# Comparing minibinder variants against a bacterial protein-tyrosine-phosphatase

The target is a bacterial protein-tyrosine-phosphatase.

Target sequence: MLFLCTGNYYRSRFAEAYFRHLASERGLEWDADSSGLRPDPRNLGNLSVHTALECRRLSIAVDARPARVTSASDFRAASHVVAVKESEHRPLMRELFPDWEARVEYWEVHDLDIATPERTLAHLRTEVERLVERLESDGTSTSHP

Starting binder sequence: SEEAKREFLEQAKMMQKAMKDPEFSFNQKLEAMMQAQALAKPVNEDTYKAFEKVRNKAYAGEISTKKQLKDAAFKVVDDYLN

Modelled complex:
């Protein structure tokens, strides 16, 4: 599983950490990773305070590693890719990775310019939970009656 | 706690550095302030609410320049320290 946002600082980092935690709790054979389509070196530190505090509140692990720039090999390595905000990320995907634009799942999770951290993180939790439930159902669904 | 105050003050210094740097956009400065605001919550409720008012004015367009945002954010920190 690969989560994308622009910066790999806030939204995609939380989605990665929360997905990894839930997948592990449910015994799913899914790992998680994240990267940024256009990270900004002016982001303060390696990880958003909002992601760090939410992970602390939920008692889940998060790596305080630097942001990572998305490469073409990321798409080839991932079984499934999610970009957290279509209106922001679909144009970037068209510009940077046109062969992958239509192969990515898009959500519409707002950044701090539009939504408070509480609303953004609540939305991310809902979308990650729905994704995990879908993958769990697919893993229990068989082609055999 | 003393740890929560230390974390807040460190983040407030990073915010103030971002506010002074001309290369940071208005939205990047606003994000830096909101990260300091998040760490203010367990430290001082009046400080947290003061940052919240600045954020709400920025969302409403009532604070719309880098200078307005910097002046408002610095006042919140100054009021906490005094």
């Amino acid at each position: 599983m690969l989560f994308l946002c622009t910066g790999n600082y806030y939204r995609s980092r939380f989605a990665e950490a929360y997905f990894r935690h839930l997948a592990s709790e449910r015994g799913l054979e899914w790992d998680a990773d994240s990267s940024g389509l256009r990270p900004d070196p002016r982001n303060l530190g390696n990880l958003s305070v909002h992601t760090a505090l939410e992970c602390r509140r939920l008692s889940i692990a998060v790596d305080a590693r630097p942001a990572r720039v998305t490469s073409a090999s990321d798409f080839r390595a991932a079984s499934h890719v999610v970009a957290v905000k279509e209106s922001e990320h679909r144009p970037l995907m068209r510009e940077l990775f046109p062969d992958w634009e239509a192969r990515v799942e898009y959500w519409e999770v707002h950044d701090l310019d539009i939504a408070t951290p509480e609303r953004t993180l609540a939305h991310l939790r809902t979308e990650v939970e729905r994704l995990v439930e879908r993958l769990e159902s697919d893993g229990t669904s068989t082609s055999h009656p | 706690s003393e740890e929560a105050k230390r974390e807040f003050l460190e983040q407030a210094k990073m915010m103030q550095k971002a506010m002074k740097d001309p290369e940071f956009s208005f939205n990047q400065k606003l994000e830096a302030m909101m990260q300091a605001q998040a760490l203010a919550k367990p430290v001082n409720e009046d400080t947290y609410k003061a940052f919240e008012k600045v954020r709400n004015k920025a969302y409403a367009g009532e604070i719309s320049t880098k200078k307005q945002l910097k002046d408002a954010a610095f006042k919140v920190v100054d009021d906490y320290l005094n």

Every structure and binding outcome described here is computed rather than measured.

## M14L

M14, in the binder's first helix, rests against the target's loop residue L44. In predicted binding, is the M14L variant an improvement or a regression over the starting design?

An improvement, and it becomes the incumbent, the design on which further substitutions are made. L14 only grazes the target's L44, so the contacts do not explain the gain. Leucine is less flexible than methionine and may help the binder hold its shape.

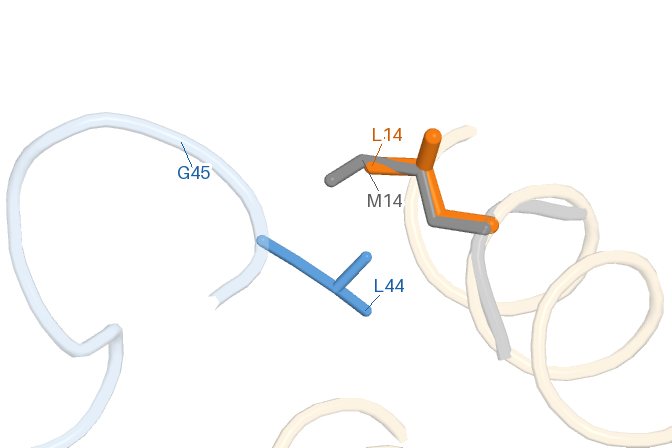
M14L beside target residues L44 and G45, with the old side chain in gray, the new one in orange and the target's residues in blue. Here and below, any dashes link polar atoms that lie close in one sampled model; a bond that most other predictions lack is treated as absent in the text.

## M34F

M34, in the binder's second helix, lies against the target's P117. Is M34F tolerated without loss of predicted affinity?

No, predicted affinity is lost, and M34 stays. F34 contacts the target's L112 instead of P117. Both side chains are hydrophobic, but a rigid ring probably follows this surface less well than a flexible methionine.

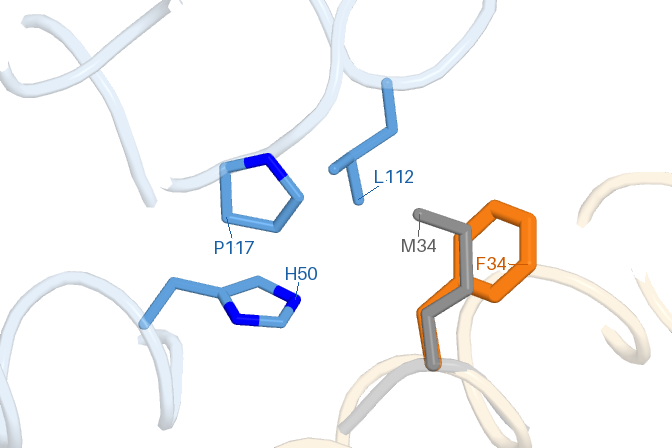
M34F with target residues H50, L112 and P117.

## F24M

The binder's loop residue F24 sits against R42 and L44 in a target loop. Is it true that F24M would impair recognition of the target?

True, recognition is predicted to suffer, and F24 is kept. M24 touches R42 but loses L44, and the binder shifts. Binder N27 now meets target L112, binder Q28 hydrogen-bonds to target N43, and binder E31 trades target L112 for Y9. Binder E7 loses its salt bridge to target R56, and binder Q35 its hydrogen bond to the backbone of target V49. The phenyl ring may therefore help set the position of the whole binder.

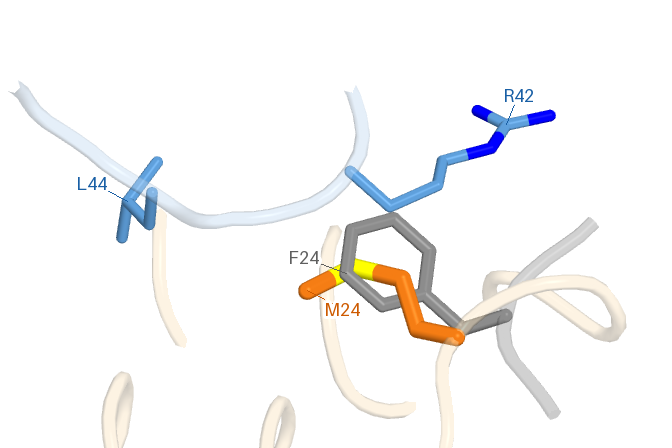
F24M with target residues R42 and L44.

## L39Y

L39, in the binder's second helix, nestles against the target's helical residues V49 and L53. Does the L39Y variant improve on the incumbent's modelled binding, or regress?

It regresses severely in the prediction and is set aside. The variant cannot be placed reliably on the target, so its contacts are unknown. A plausible reason is that tyrosine is too large, and its hydroxyl too polar, for this aliphatic patch.

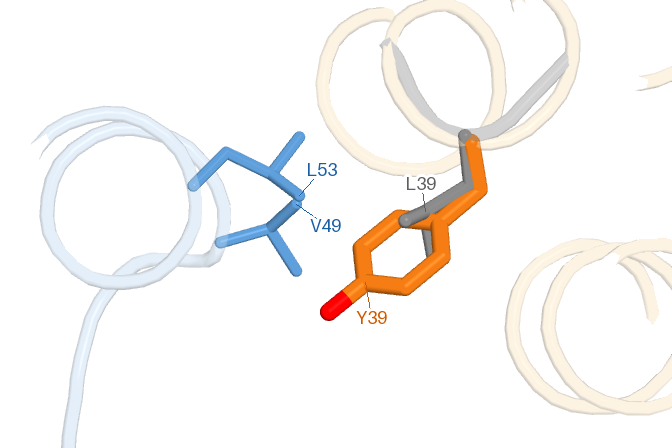
L39Y overlaid on the earlier design's pose, with target residues V49 and L53.

## E23Y

The binder's loop residue E23 holds the target's R42 through a salt bridge and a backbone hydrogen bond. Can the binder take E23Y without losing computed affinity?

Yes, computed affinity is about unchanged, though with no gain the incumbent keeps E23. Y23 makes only glancing contact with R42. Both polar interactions disappear at no evident cost, which suggests that they are not essential.

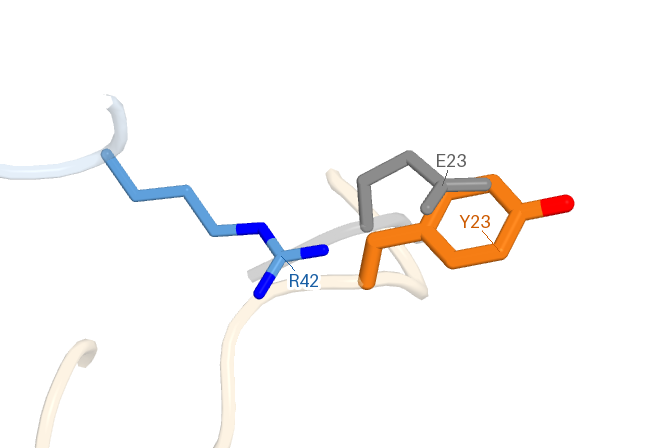
E23Y with target residue R42.

## E23Q

E23Q replaces the same binder glutamate, the partner of the target's R42, with a neutral amide of similar size. Would this impair recognition?

Yes, modelled recognition is impaired, and E23 again remains. Q23 hydrogen-bonds to R42 but forms no salt bridge. Losing the charge cannot be the whole reason, because tyrosine loses it too and performs on par. The contacts leave this difference unexplained.

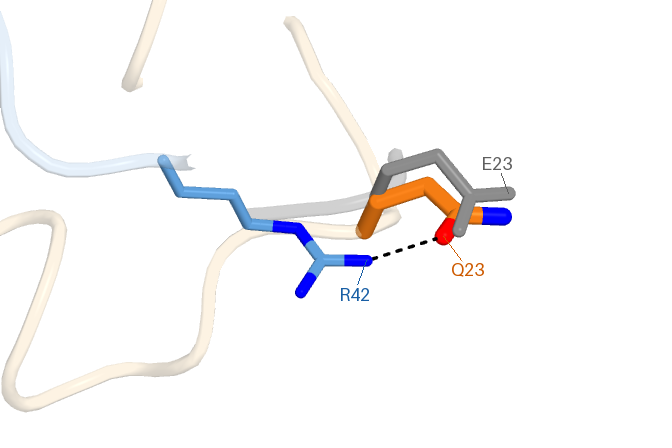
E23Q with target residue R42.

## Q35Y

Q35, in the binder's second helix, fits against the target's Y9, V49 and H50, with hydrogen bonds to Y9 and the V49 backbone. Is Q35Y an improvement or a regression in expected binding?

A large regression, so Q35 stays. The prediction yields no trustworthy arrangement of the complex. Glutamine appears to occupy a closely fitted site, where a bulky ring probably cannot reproduce its hydrogen bonds.

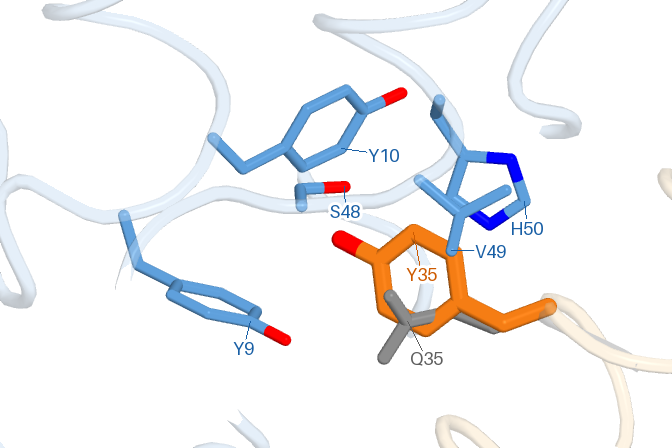
Q35Y overlaid on the earlier design's pose, with target residues Y9, Y10, S48, V49 and H50.

## N27K

N27, in the binder's second helix, has no consistent contact with the target. Is N27K tolerated with predicted affinity intact?

Yes, and predicted affinity even improves greatly. The incumbent is now M14L+N27K. K27 forms salt bridges with the target's loop residues D111 and D113, and also lies against D113. Lysine's reach and positive charge likely let it engage an acidic patch that the short, neutral asparagine leaves unused.

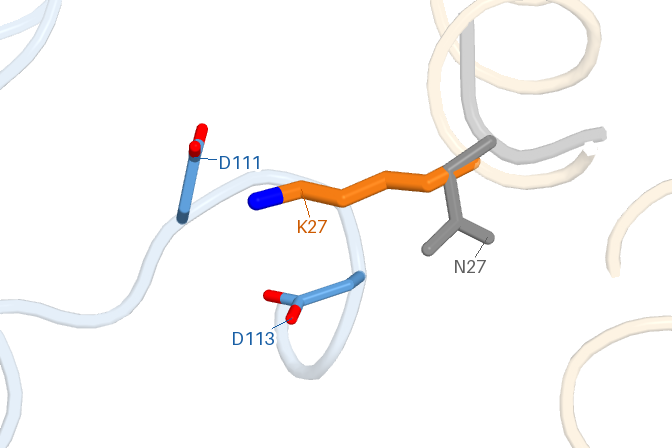
N27K with target residues D111 and D113.

## E7N

E7, in the binder's first helix, forms a salt bridge with R56 on a target helix. Is it true that E7N would weaken recognition?

Not true; predicted recognition stays steady, and the incumbent is unchanged. N7 has no lasting target contact, and the binder's Q11 also loses its packing against target V49. These interactions seem to contribute little, as is common for salt bridges that must compete with water.

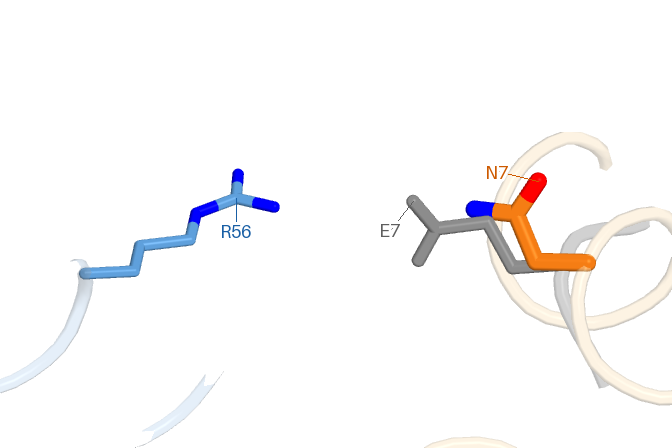
E7N with target residue R56.

## E31G

E31, in the binder's second helix, leans on the target's L112 and puts its negative charge near the target's D111. In computed binding, is the E31G variant a step up or down from the incumbent?

A step up, making M14L+N27K+E31G the incumbent. G31 scarcely reaches L112, but the like-charge pairing with D111 is gone. Relief of that repulsion probably outweighs both the lost packing and glycine's tendency to destabilize helices. This variant does not show whether another uncharged residue would do as well.

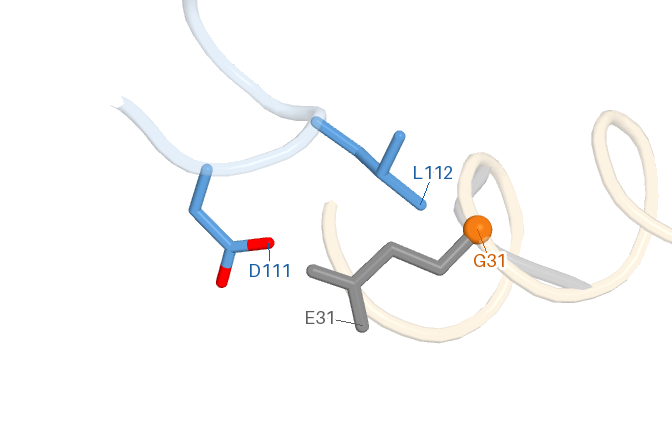
E31G with target residues D111 and L112.

## M34Q

In the incumbent, the binder's M34 contacts both L112 and P117 of the target. Is the polar substitution M34Q tolerated without loss of modelled affinity?

No, modelled affinity falls sharply, and M34 is retained. Q34 keeps L112 but loses P117. Phenylalanine also misses P117, which suggests that reaching the proline matters. Glutamine may pay a further price for placing an amide against a nonpolar surface.

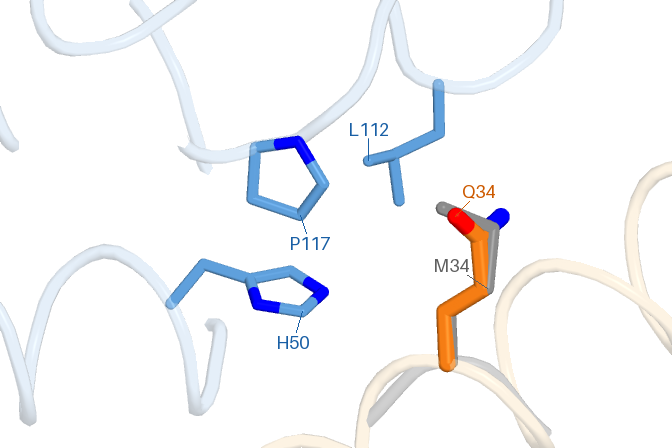
M34Q with target residues H50, L112 and P117.

## K27Y

The binder's K27 pairs with the target's D111 and D113. Would K27Y impair recognition of the target?

Yes, predicted recognition is badly impaired, and K27 stays. No dependable binding position emerges, so there are no new contacts to read. Tyrosine cannot form the salt bridges and adds a bulky ring, so the result fits the idea that this acidic loop favors a positive partner.

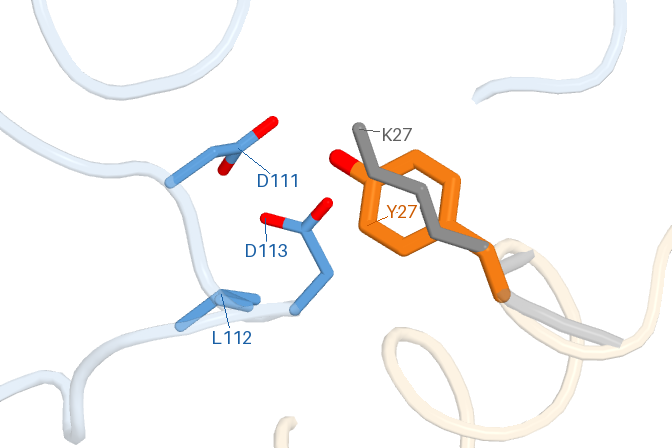
K27Y overlaid on the earlier design's pose, with target residues D111, L112 and D113.

## Q28D

Q28, in the binder's second helix, hydrogen-bonds to the target's loop residue D40. For predicted binding, is Q28D an improvement or a regression?

A large regression, and the substitution is dropped. D28 loses the hydrogen bond and brings a negative charge close to D40. Exchanging a hydrogen-bond donor for a repelling carboxylate is the likely cause, the reverse of the relief proposed for E31G.

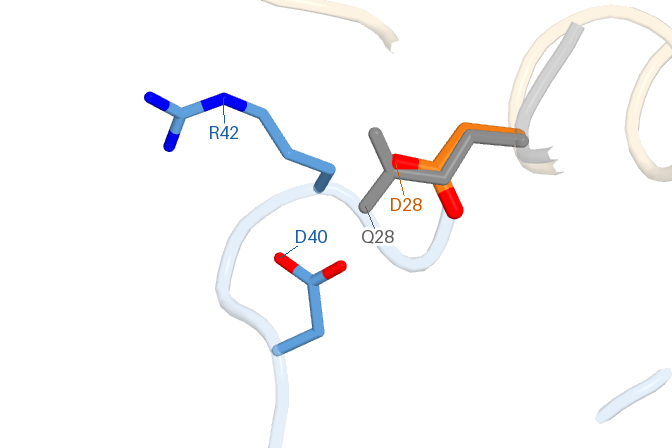
Q28D with target residues D40 and R42.

## Q28Y

Q28Y puts an aromatic side chain in place of the same binder amide that bonds to target D40. Does expected affinity survive the substitution?

No, expected affinity drops, though less than with aspartate, and Q28 remains. Y28 still hydrogen-bonds to D40 and packs against it too, so the contacts alone do not account for the loss. The larger, stiffer side chain may make that bond in a less comfortable geometry.

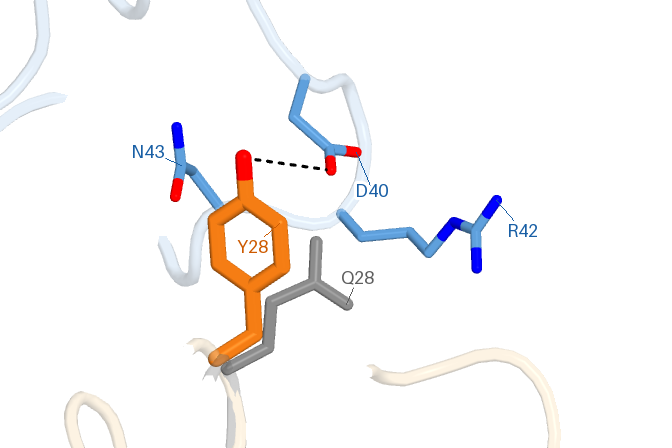
Q28Y with target residues D40, R42 and N43.

## Q11K

Q11, in the binder's first helix, rests on the target's V49. Is it true that Q11K would harm recognition?

Not true; computed recognition holds about level, and the incumbent keeps Q11. K11 only brushes the target's L44 and V49, and the salt bridge from binder E7 to target R56 disappears. As with E7N, these first-helix contacts appear dispensable.

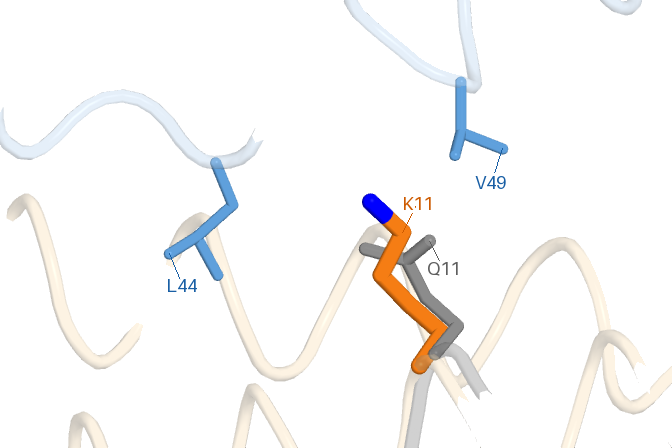
Q11K with target residues L44 and V49.

## A38S

A38, in the binder's second helix, lightly touches the target's V49, H50 and L53. Is the A38S variant predicted to bind better or worse than the incumbent?

Worse, so A38 stays. S38 does gain a hydrogen bond to target H50, but an added bond need not be a net benefit. It may fail to repay the cost of stripping water from a hydroxyl beside nonpolar residues, and serine also favors helices less than alanine does.

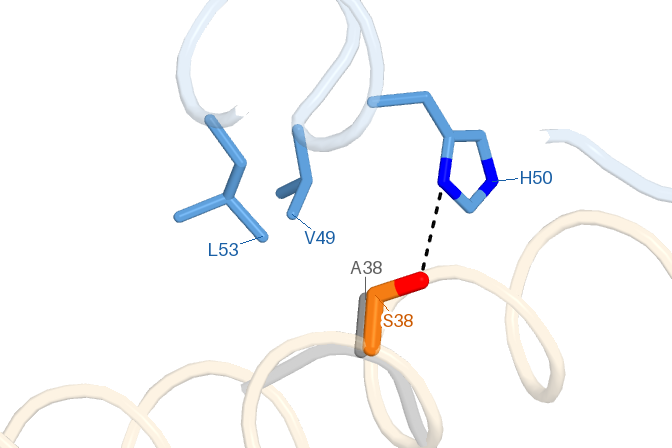
A38S with target residues V49, H50 and L53.

## F24W

The ring of the binder's F24 spans the target's R42 and L44. Is F24W tolerated without loss of predicted affinity?

No, predicted affinity declines, and F24 is kept. W24 touches the same target residues, so its contacts offer no explanation. Together with F24M, the result suggests a preference for phenylalanine's particular size and shape beyond hydrophobicity alone.

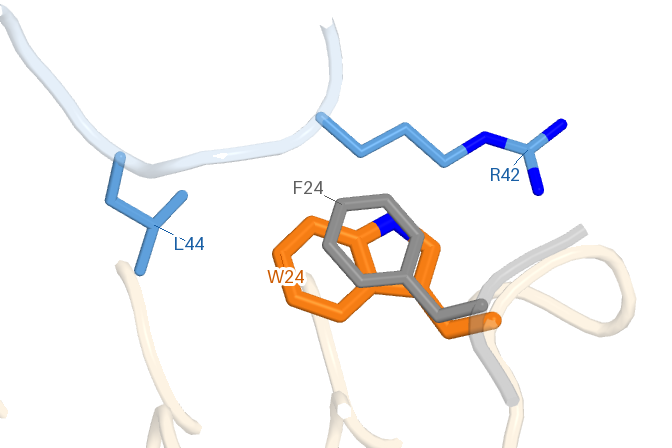
F24W with target residues R42 and L44.

## Q35E

The binder's Q35 hydrogen-bonds to the target's Y9 and V49 backbone while lying against Y9, V49 and H50. Would Q35E impair recognition?

No, modelled recognition stays steady, and the incumbent retains Q35. E35 shows the same packing and hydrogen bonds. Glutamate closely matches glutamine in outline, so the contrast with Q35Y suggests that shape and the ability to accept hydrogen bonds matter more here than neutrality.

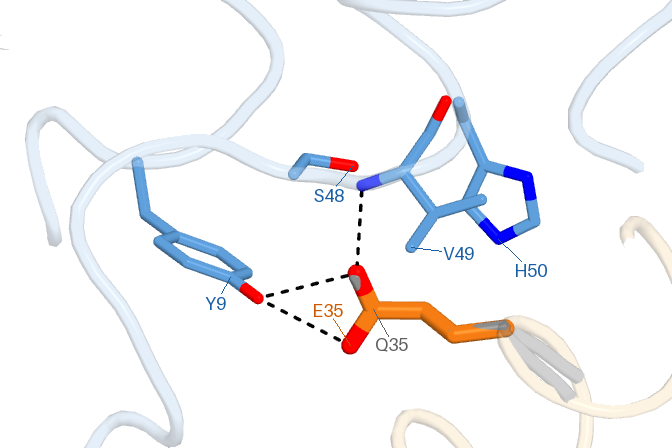
Q35E with target residues Y9, S48, V49 and H50.

## M15L

M15, in the binder's first helix, makes only faint contact with the target's L44. In predicted binding, is M15L an improvement or a regression?

Neither; it performs on par and is not carried forward. L15 has no persistent target contact, and binder Q11 no longer packs against target V49. Position 15 probably contributes too little to the interface for this conservative substitution to matter.

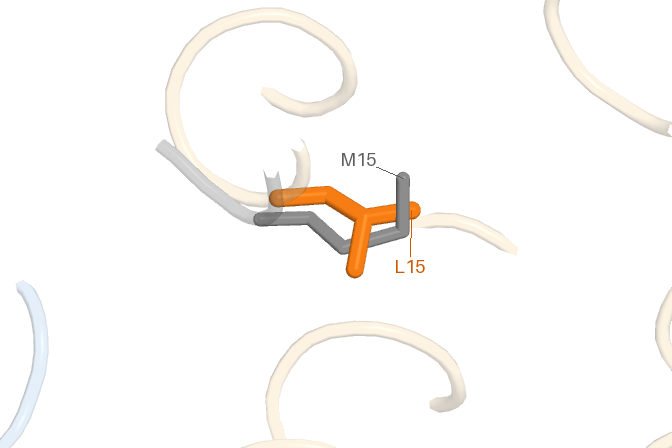
M15L, with no target residue near enough to be drawn.

## The overall best design and what the target favors

The best design in the series is M14L+N27K+E31G. It is predicted to bind far better than the starting design, and its interface is modelled with confidence.

Final binder sequence: SEEAKREFLEQAKLMQKAMKDPEFSFKQKLGAMMQAQALAKPVNEDTYKAFEKVRNKAYAGEISTKKQLKDAAFKVVDDYLN

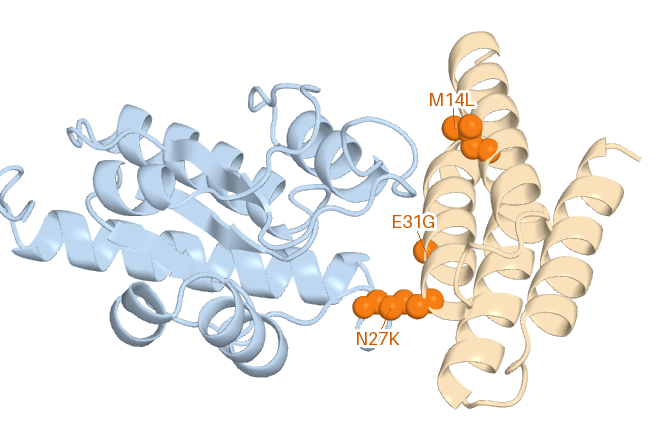
The whole final complex, with the target in pale blue, the binder in pale orange and the side chains that differ from the start as orange spheres.

The predictions favor an interface carried by the binder's second helix and the loop before it. Facing the target's acidic D111 and D113, they favor a long, positive side chain at binder position 27 and glycine over glutamate at 31. Binder position 28 does best with glutamine, a neutral hydrogen-bond donor for target D40. Binder position 35 accepts glutamine or glutamate against target Y9, V49 and H50.

At the nonpolar contacts, the predictions favor specific shapes: phenylalanine at binder position 24 against target R42 and L44, methionine at 34 across target L112 and P117, and alanine at 38 with leucine at 39 beside target V49 and L53. Leucine is also preferred at binder position 14, for reasons the contacts do not reveal. Binder positions 7, 11 and 15 tolerate the substitutions tried, while 23 accepts tyrosine but fares worse with glutamine.

The predictions argue against acidic side chains next to the target's D40 or D111, against the polar replacements tried at binder positions 34 and 38, and against added aromatic bulk at 24, 27, 28, 34, 35 and 39.